# Nanobody swaps against phosphopantetheine adenylyltransferase

Target, bacterial phosphopantetheine adenylyltransferase: MAVAVYPGSFDPVTNGHIDILERMSGVFDKIIVAVVHNVTKQALFTLDERVELIKESTKHLDNVEVEGFNGLLADFLKEKNVVVIIRGLRSITDFEYESHMSMMNKLLLPEVNTIFVMSDPQYIFVSSSGVKEAALLGGDVKRLVPAAVEKSLLEKYRAGKS

Starting nanobody, numbered sequentially along the chain: DVQLQESGGGLVQAGGSLRLSCAASGSISRLRIMGWWRQAPGKEREFVARIYRSGYTKLADSVKGRFTISIDSAENTLALQMNRLKPEDTAVYYCFANSYGLYWGQGTQVTVSS

Predicted starting complex, target first:
């Protein structure tokens, strides 16, 4: 049984993330989307919101599980008995950061391997931070994020409008 | 936006065959994946089959060897060929497609009598 972990903040999940999940769901028997709980960062969405948005956006996939975790990714991987990490790459800047993180995870758990998946060209400019900035400024994000995420972004930025 | 229209459901005797179709229209140039889920009364929905843009397919274990999923890429019409039907295959069958958003059809009833 080939199982992989796809870790990230997913604040929020984007269509770039969903595209990677769909493609990798045909390669692995199961994918665990591991949503990092970082209480020291100012996330737009709570952990529970981020988990639910991913679940809503992956209802069509039978082999994707979603859960939050605290602490080191290496500890989560050991707890789940998983040695494969999936990460997406959009640019050379992503590669520098992701390669450093991959080496750190390897030091903490020597049996782990990180598989890098190139983003589809249509998503190379799509990031959670870019989507949040565009939505805050009134931009149309409909094609960049799942429908549930678009709705949730509008609600976050229009709260208190009554 | 994508519109999905299922057809081909109905009543069939156990051991029989049905072919479901799902026609996709609208903003369909970016379809990545299509497939079928089903739901019997009082039960949780259950995965049936999916097909990737590459032609790669996955079927649920419960239908392997009996069901075949295919797509006519020229017409963006998804098909589910269901052979050797059993009473436990009785359900509403929903097609889905994901492009810029995840879209579901309204469902088509399949009833398999013993």

All structures and binding effects here are computed rather than measured, and may be mistaken.

## R50K/Y52N/L102V

Before R50K/Y52N/L102V goes on an order sheet, is it expected to hurt binding? Yes, predicted binding suffers badly against the starting nanobody, which remains the template, the best design so far.

In the binder's CDR2, Arg50 forms a salt bridge with target Asp62, rests against Leu61, and hydrogen-bonds to Asn63 and the Ser25 backbone. Binder Tyr52 hydrogen-bonds to target Ser25 and Gly26, while Leu102 in CDR3 lies against target His60. All three replacements are shorter and may fall short of these partners, but the mutant cannot be placed reliably, and no single swap can be blamed.

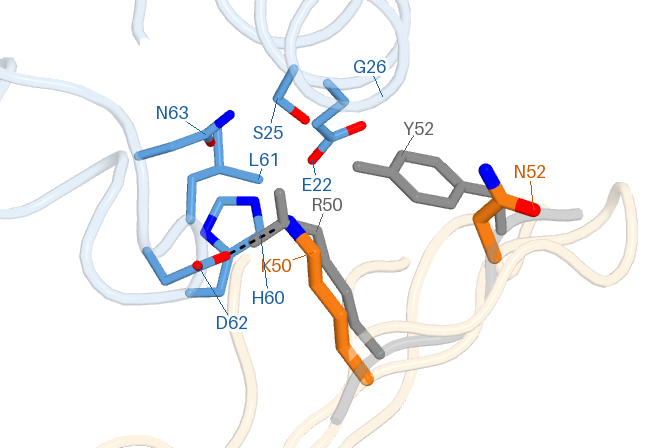
R50K and Y52N, with old side chains in gray, new ones in orange, and target residues including Ser25, Gly26 and Asp62 in blue. Only one of the repeated predictions is pictured each time, with dashes for its possible hydrogen bonds; only those that persist from model to model count as bonds in the text.

## K58Y/N98K/L102H

Would K58Y/N98K/L102H bind more weakly than the template, or more strongly? Much more weakly, the prediction says.

Binder Lys58 in CDR2 pairs with target Asp62, a salt bridge that tyrosine cannot make. In CDR3, Asn98 hydrogen-bonds to target Glu22 and His60, and binder Leu102 meets the same histidine. A long lysine at 98 might crowd this spot, though the mutant gives no dependable complex in which to check.

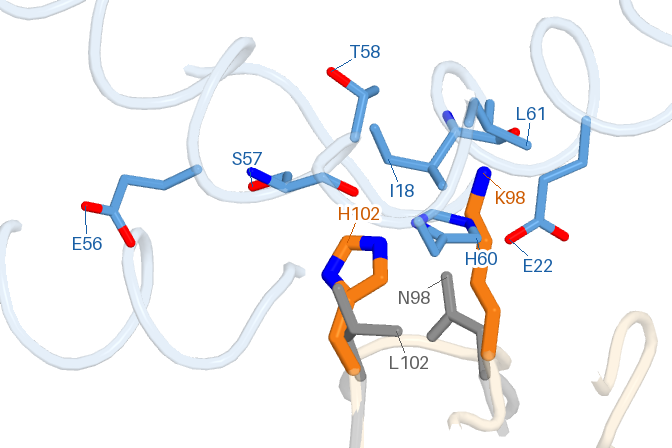
N98K and L102H, laid onto the template's pose near target Glu22 and His60.

## N98T

How does N98T alter the way the binder recognises the target? Predicted recognition worsens sharply.

This CDR3 swap alone leaves the binder without a convincing position on the target. Threonine can form hydrogen bonds, but it branches right beside the backbone. That shape may fit poorly where asparagine links target Glu22 and His60.

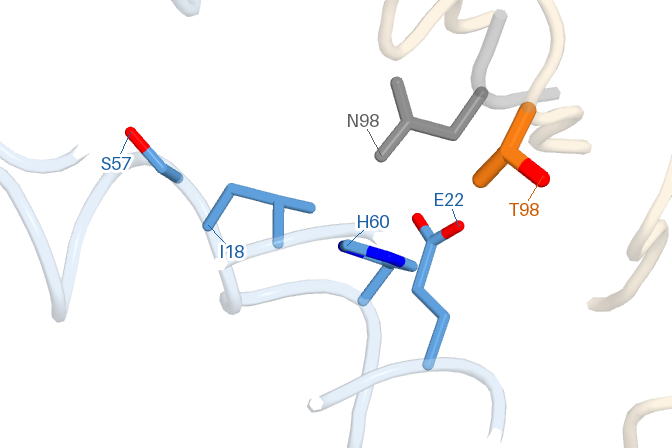
N98T beside target Ile18, Glu22, Ser57 and His60.

## R30Y

What's the verdict on R30Y? Favourable: predicted binding improves, and this mutant becomes the template.

Binder Arg30, in CDR1, only grazes target Gln122, and tyrosine brushes both Gln122 and Arg143. Removing a positive charge near that target arginine may help, but such light contacts hardly explain the gain. Elsewhere, binder Arg50 gains a hydrogen bond to target Ser25, and binder Tyr52 settles against target Glu22 and bonds to its backbone. Binder Asn98 loses its packing against that glutamate.

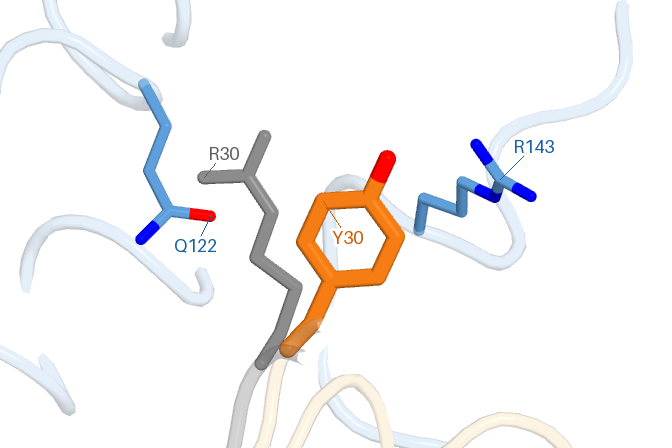
R30Y beside target Gln122 and Arg143.

## L102D

Does L102D hurt binding to the target? Yes, binding is predicted to suffer greatly.

Leu102 in CDR3 joins binder Trp37, Phe96 and Trp104 in packing around target His60. Aspartate puts a charge into this largely nonpolar group, and no trustworthy complex emerges. The likely costs are lost hydrophobic contact and the partial burial of a carboxylate that prefers water.

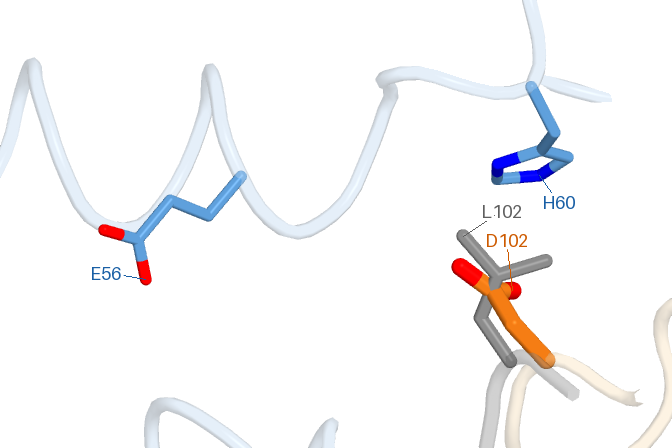
L102D beside target Glu56 and His60.

## Y56Q/K58H/L102T

Is Y56Q/K58H/L102T expected to bind more weakly or more strongly than the template? Far more weakly, most likely.

In the template's CDR2, Tyr56 lies against target Gly26 and bonds to its backbone, while binder Lys58 pairs with target Asp62. The swaps remove that ring, replace the lysine with a mostly uncharged histidine, and shrink binder Leu102 beside target His60. Any of these could matter, and the mutant's placement is too uncertain to separate them.

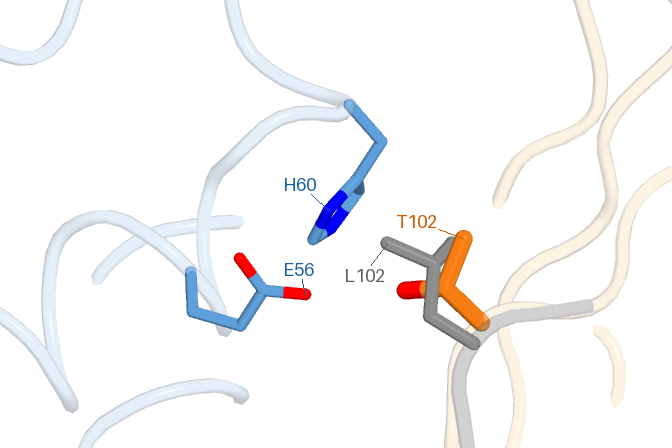
L102T beside target Glu56 and His60.

## Y30S/I33L/Y100D

What does Y30S/I33L/Y100D do to recognition of the target? In the model, recognition becomes much worse.

In CDR1, Ser30 has no lasting contact, and Leu33 still meets target Glu22 but no longer His60. In CDR3, Tyr100 rests on target Arg143, whereas aspartate only skims Arg143 and Asn15. Binder Arg50 and Tyr52 also lose the hydrogen bonds that arrived with Tyr30. The losses are scattered, so this result does not rule out any one swap.

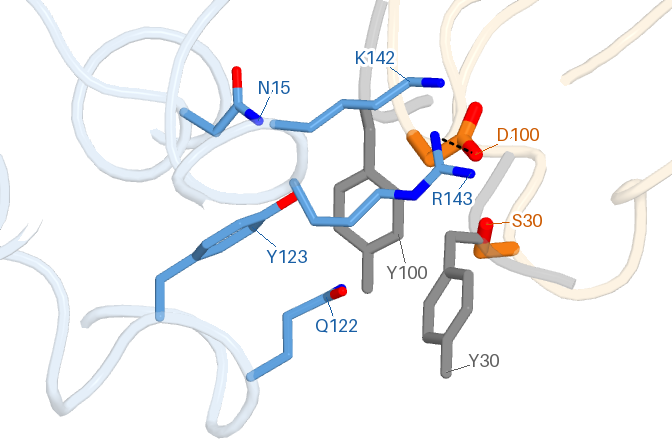
Y100D and Y30S near target Asn15, Gln122 and Arg143.

## Y30F/N98T/L102E

How does Y30F/N98T/L102E fare? Unfavourably, with much weaker predicted binding and no reliable bound arrangement.

Phenylalanine removes only a hydroxyl at a position that hardly meets the target. The CDR3 swaps are likelier causes: N98T is already damaging alone, and L102E, like L102D, replaces nonpolar contact against target His60 with an acid.

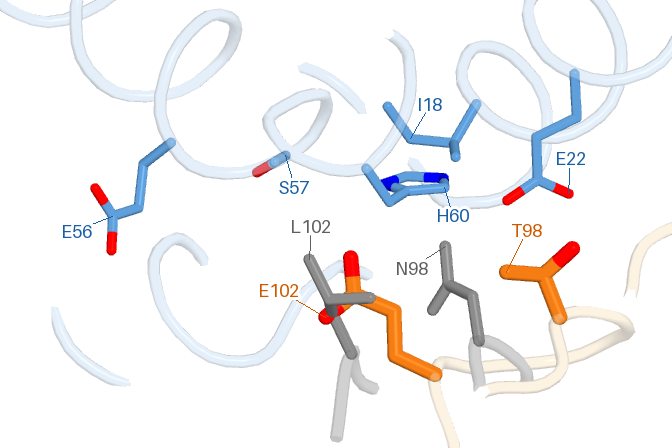
N98T and L102E near target Glu22, Glu56 and His60.

## N98S/Y100D/G101R

Before ordering N98S/Y100D/G101R, should we expect it to hurt binding? No, it is predicted to help. These CDR3 swaps join Tyr30 in the template.

Binder Gly101 has no stable contact, but arginine reaches along target Lys142 and Ala147 to form a salt bridge with Glu150. Binder Asp100 replaces tyrosine's packing against target Arg143 with a salt bridge, and its backbone bonds to target Asn15. Binder Ser98 keeps a hydrogen bond to target Glu22 while letting go of His60.

The new charge pairs plausibly outweigh the lost contacts, though no swap is tested alone. Notice that Asp100 makes no salt bridge in Y30S/I33L/Y100D, so its role seems to depend on the residues around it.

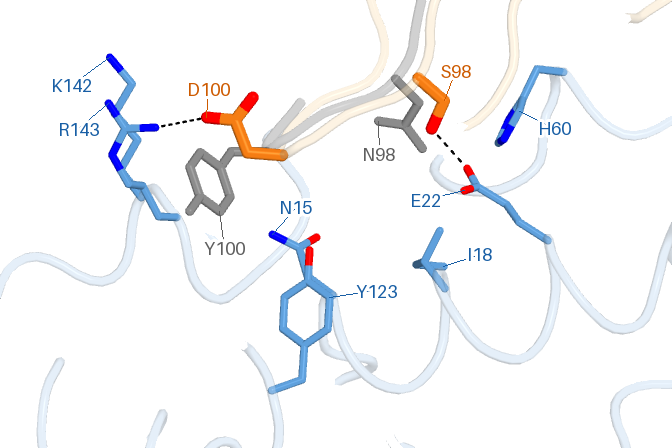
Y100D and N98S near target Asn15, Glu22, His60 and Arg143.

## R32G/F96L/D100Y

Would R32G/F96L/D100Y weaken or strengthen the template's hold? It is predicted to weaken it greatly.

Arg32 in CDR1 forms salt bridges with target Asp19 and Glu22 and a hydrogen bond with Tyr123. Glycine loses them all. In CDR3, Leu96 still touches target His60, while Tyr100 trades the salt bridge to target Arg143 for packing against Lys142 and Arg143. Binder Trp37 also loses its bond to the target's His60 backbone. The missing charge pairs are a likely cause, though not an isolated one.

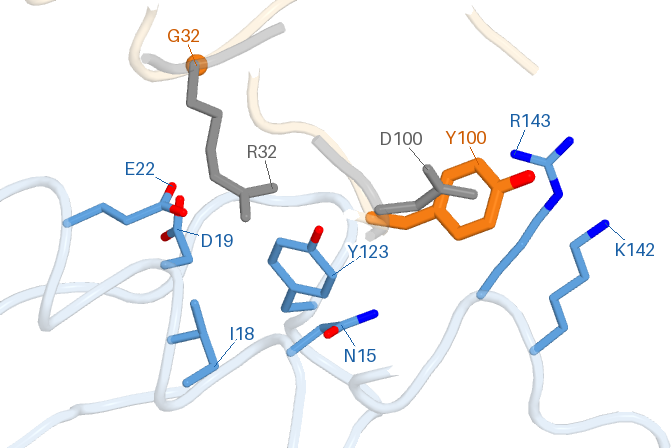
D100Y and R32G near target Asp19, Glu22, Tyr123 and Arg143.

## I33F/R50Y/S98Q

How does I33F/R50Y/S98Q change recognition? Computed recognition deteriorates severely, and the binder finds no convincing placement.

Binder Ile33 and Ser98 both meet target Glu22, so larger side chains may crowd its helix. Tyrosine at binder position 50 also cannot supply the charge that pairs with target Asp62.

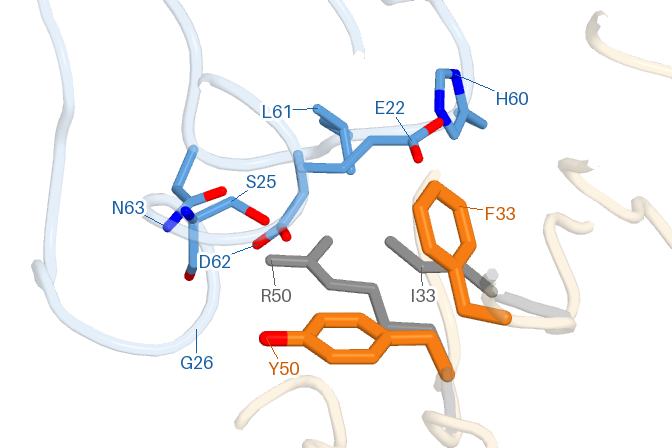
R50Y and I33F, laid onto the template's pose near target Glu22, Leu61 and Asp62.

## R32N/I33V/R101N

What's the verdict on R32N/I33V/R101N? Unfavourable, with weaker predicted binding.

Binder Asn32 still reaches target Asp19 and Glu22, but hydrogen bonds replace the salt bridges and the link to Tyr123 disappears. Binder Val33 keeps the packing against target Glu22. Binder Asn101 merely grazes target Lys142 and no longer reaches Glu150. Neutral amides appear to be only partial substitutes for arginines that face acids.

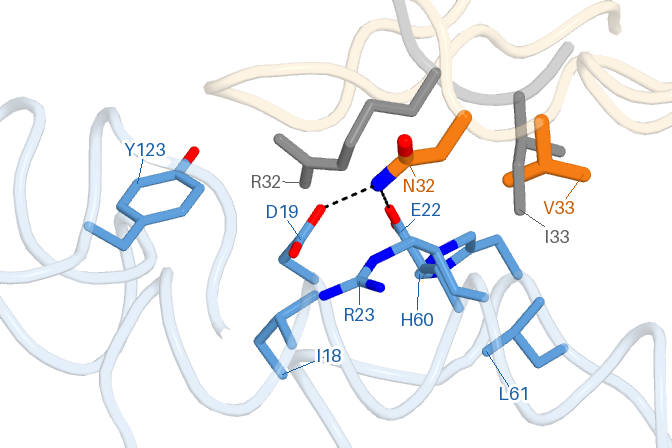
R32N and I33V near target Asp19, Glu22 and Tyr123.

## R50V

Would R50V cost the nanobody any binding? Yes, the predicted loss is large.

Valine is too short and nonpolar to reproduce this CDR2 arginine's contacts along target Leu61, Asp62 and Asn63, and the modelled complex becomes unreliable. Because the swap comes alone, it points directly to the value of binder Arg50. It may also help explain the results of the mutants containing R50K and R50Y.

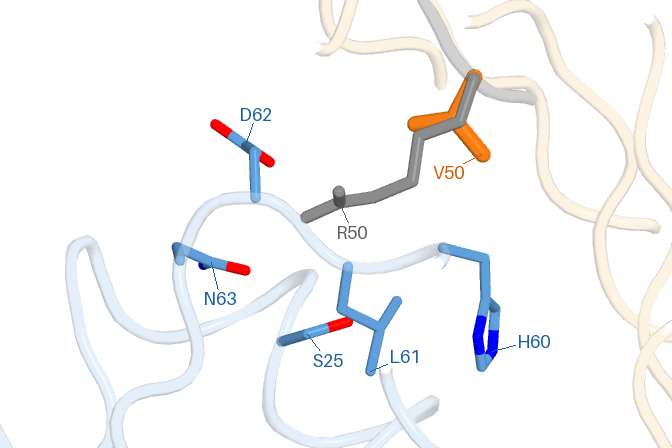
R50V, laid onto the template's pose near target Leu61, Asp62 and Asn63.

## R32D/I33P/Y56S

Should R32D/I33P/Y56S bind more weakly or more strongly than the template? Much more weakly, by prediction.

Aspartate at binder position 32 would face the like charges of target Asp19 and Glu22. Proline next door may distort CDR1, and serine at 56 removes the CDR2 ring that covers target Gly26. With no credible bound structure, these remain chemical inferences.

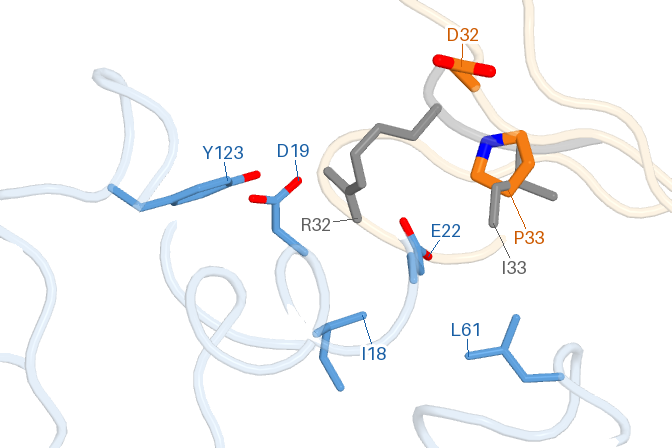
R32D and I33P, laid onto the template's pose near target Asp19, Glu22 and Tyr123.

## R32Y/R101L/L102F

How does R32Y/R101L/L102F affect recognition of the target? Modelled recognition falls steeply, and the binder's position becomes uncertain.

Removing both binder arginines forfeits their salt bridges to target Asp19, Glu22 and Glu150. Phenylalanine keeps binder position 102 nonpolar but changes the shape offered to target His60. Its effect cannot be separated from the lost charges.

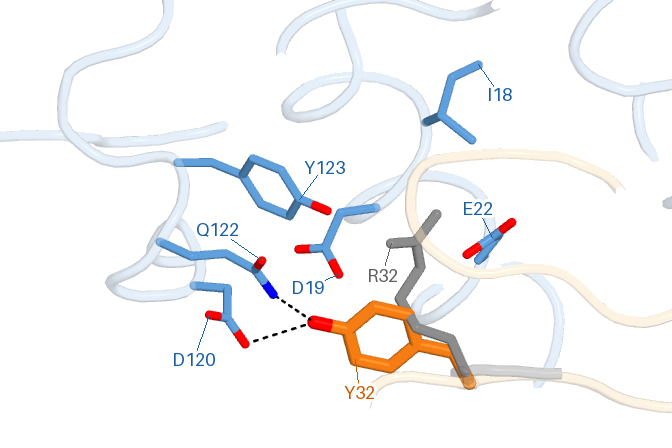
R32Y near target Asp19, Glu22 and Tyr123.

## I33L

Where does I33L leave the binder? About where it was: predicted binding is essentially unchanged, and the template keeps Ile33.

Leucine rests against target Glu22 just as isoleucine does, so this CDR1 position seems to accept either shape. That suggests I33L is not the main problem in Y30S/I33L/Y100D, although that mutant has a different template.

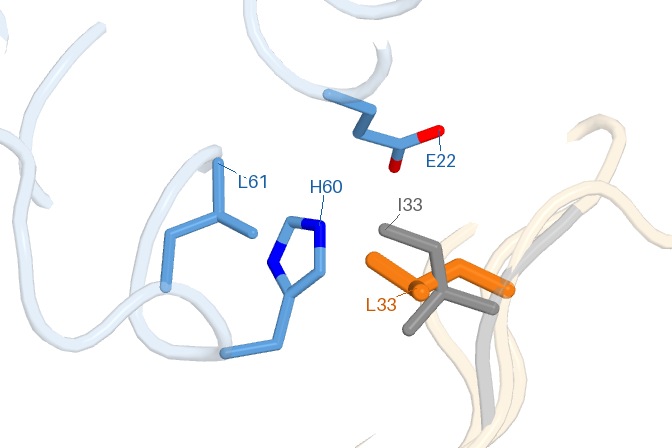
I33L beside target Glu22, His60 and Leu61.

## What this target wants from a binder

The best design carries R30Y/N98S/Y100D/G101R. It has a confidently modelled interface and is predicted to bind far better than the starting nanobody.

Its sequence: DVQLQESGGGLVQAGGSLRLSCAASGSISYLRIMGWWRQAPGKEREFVARIYRSGYTKLADSVKGRFTISIDSAENTLALQMNRLKPEDTAVYYCFASSDRLYWGQGTQVTVSS

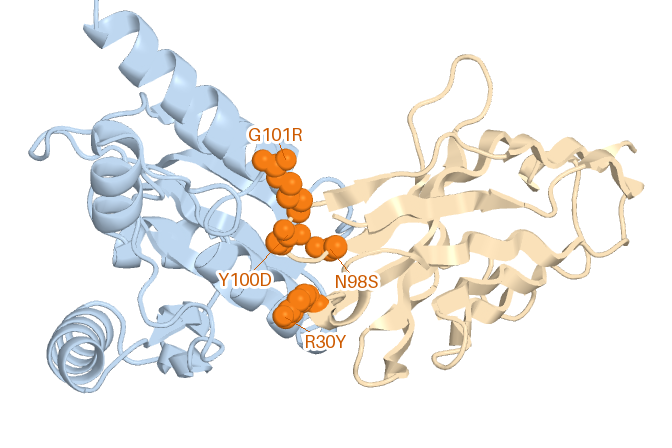
The whole final complex, with the target in pale blue, the binder in pale orange and the side chains changed from the start as orange spheres.

The predictions favor matched charges across the site. Binder Arg32 serves target Asp19 and Glu22, binder Arg50 and Lys58 serve target Asp62, and binder Arg101 reaches target Glu150. In the other direction, binder Asp100 and Asp1 pair with target Arg143 and Lys142, respectively. Of these, only Arg50 is tested by a lone swap.

They also favor keeping nonpolar side chains around target His60, supplied by binder Trp37, Phe96, Leu102 and Trp104, along with binder Tyr52 and Tyr56 over target Gly26. On the binder, position 33 accepts isoleucine or leucine, and peripheral position 30 does better with tyrosine than arginine. Position 98 suits a compact hydrogen-bonding partner for target Glu22: asparagine, or serine alongside binder Asp100 and Arg101.

The predictions argue against removing the binder's acid-facing arginines, placing an acid at 102, or using threonine at 98. Long side chains at 98 and other replacements for Leu102 also look risky, though they appear only in combination with other swaps.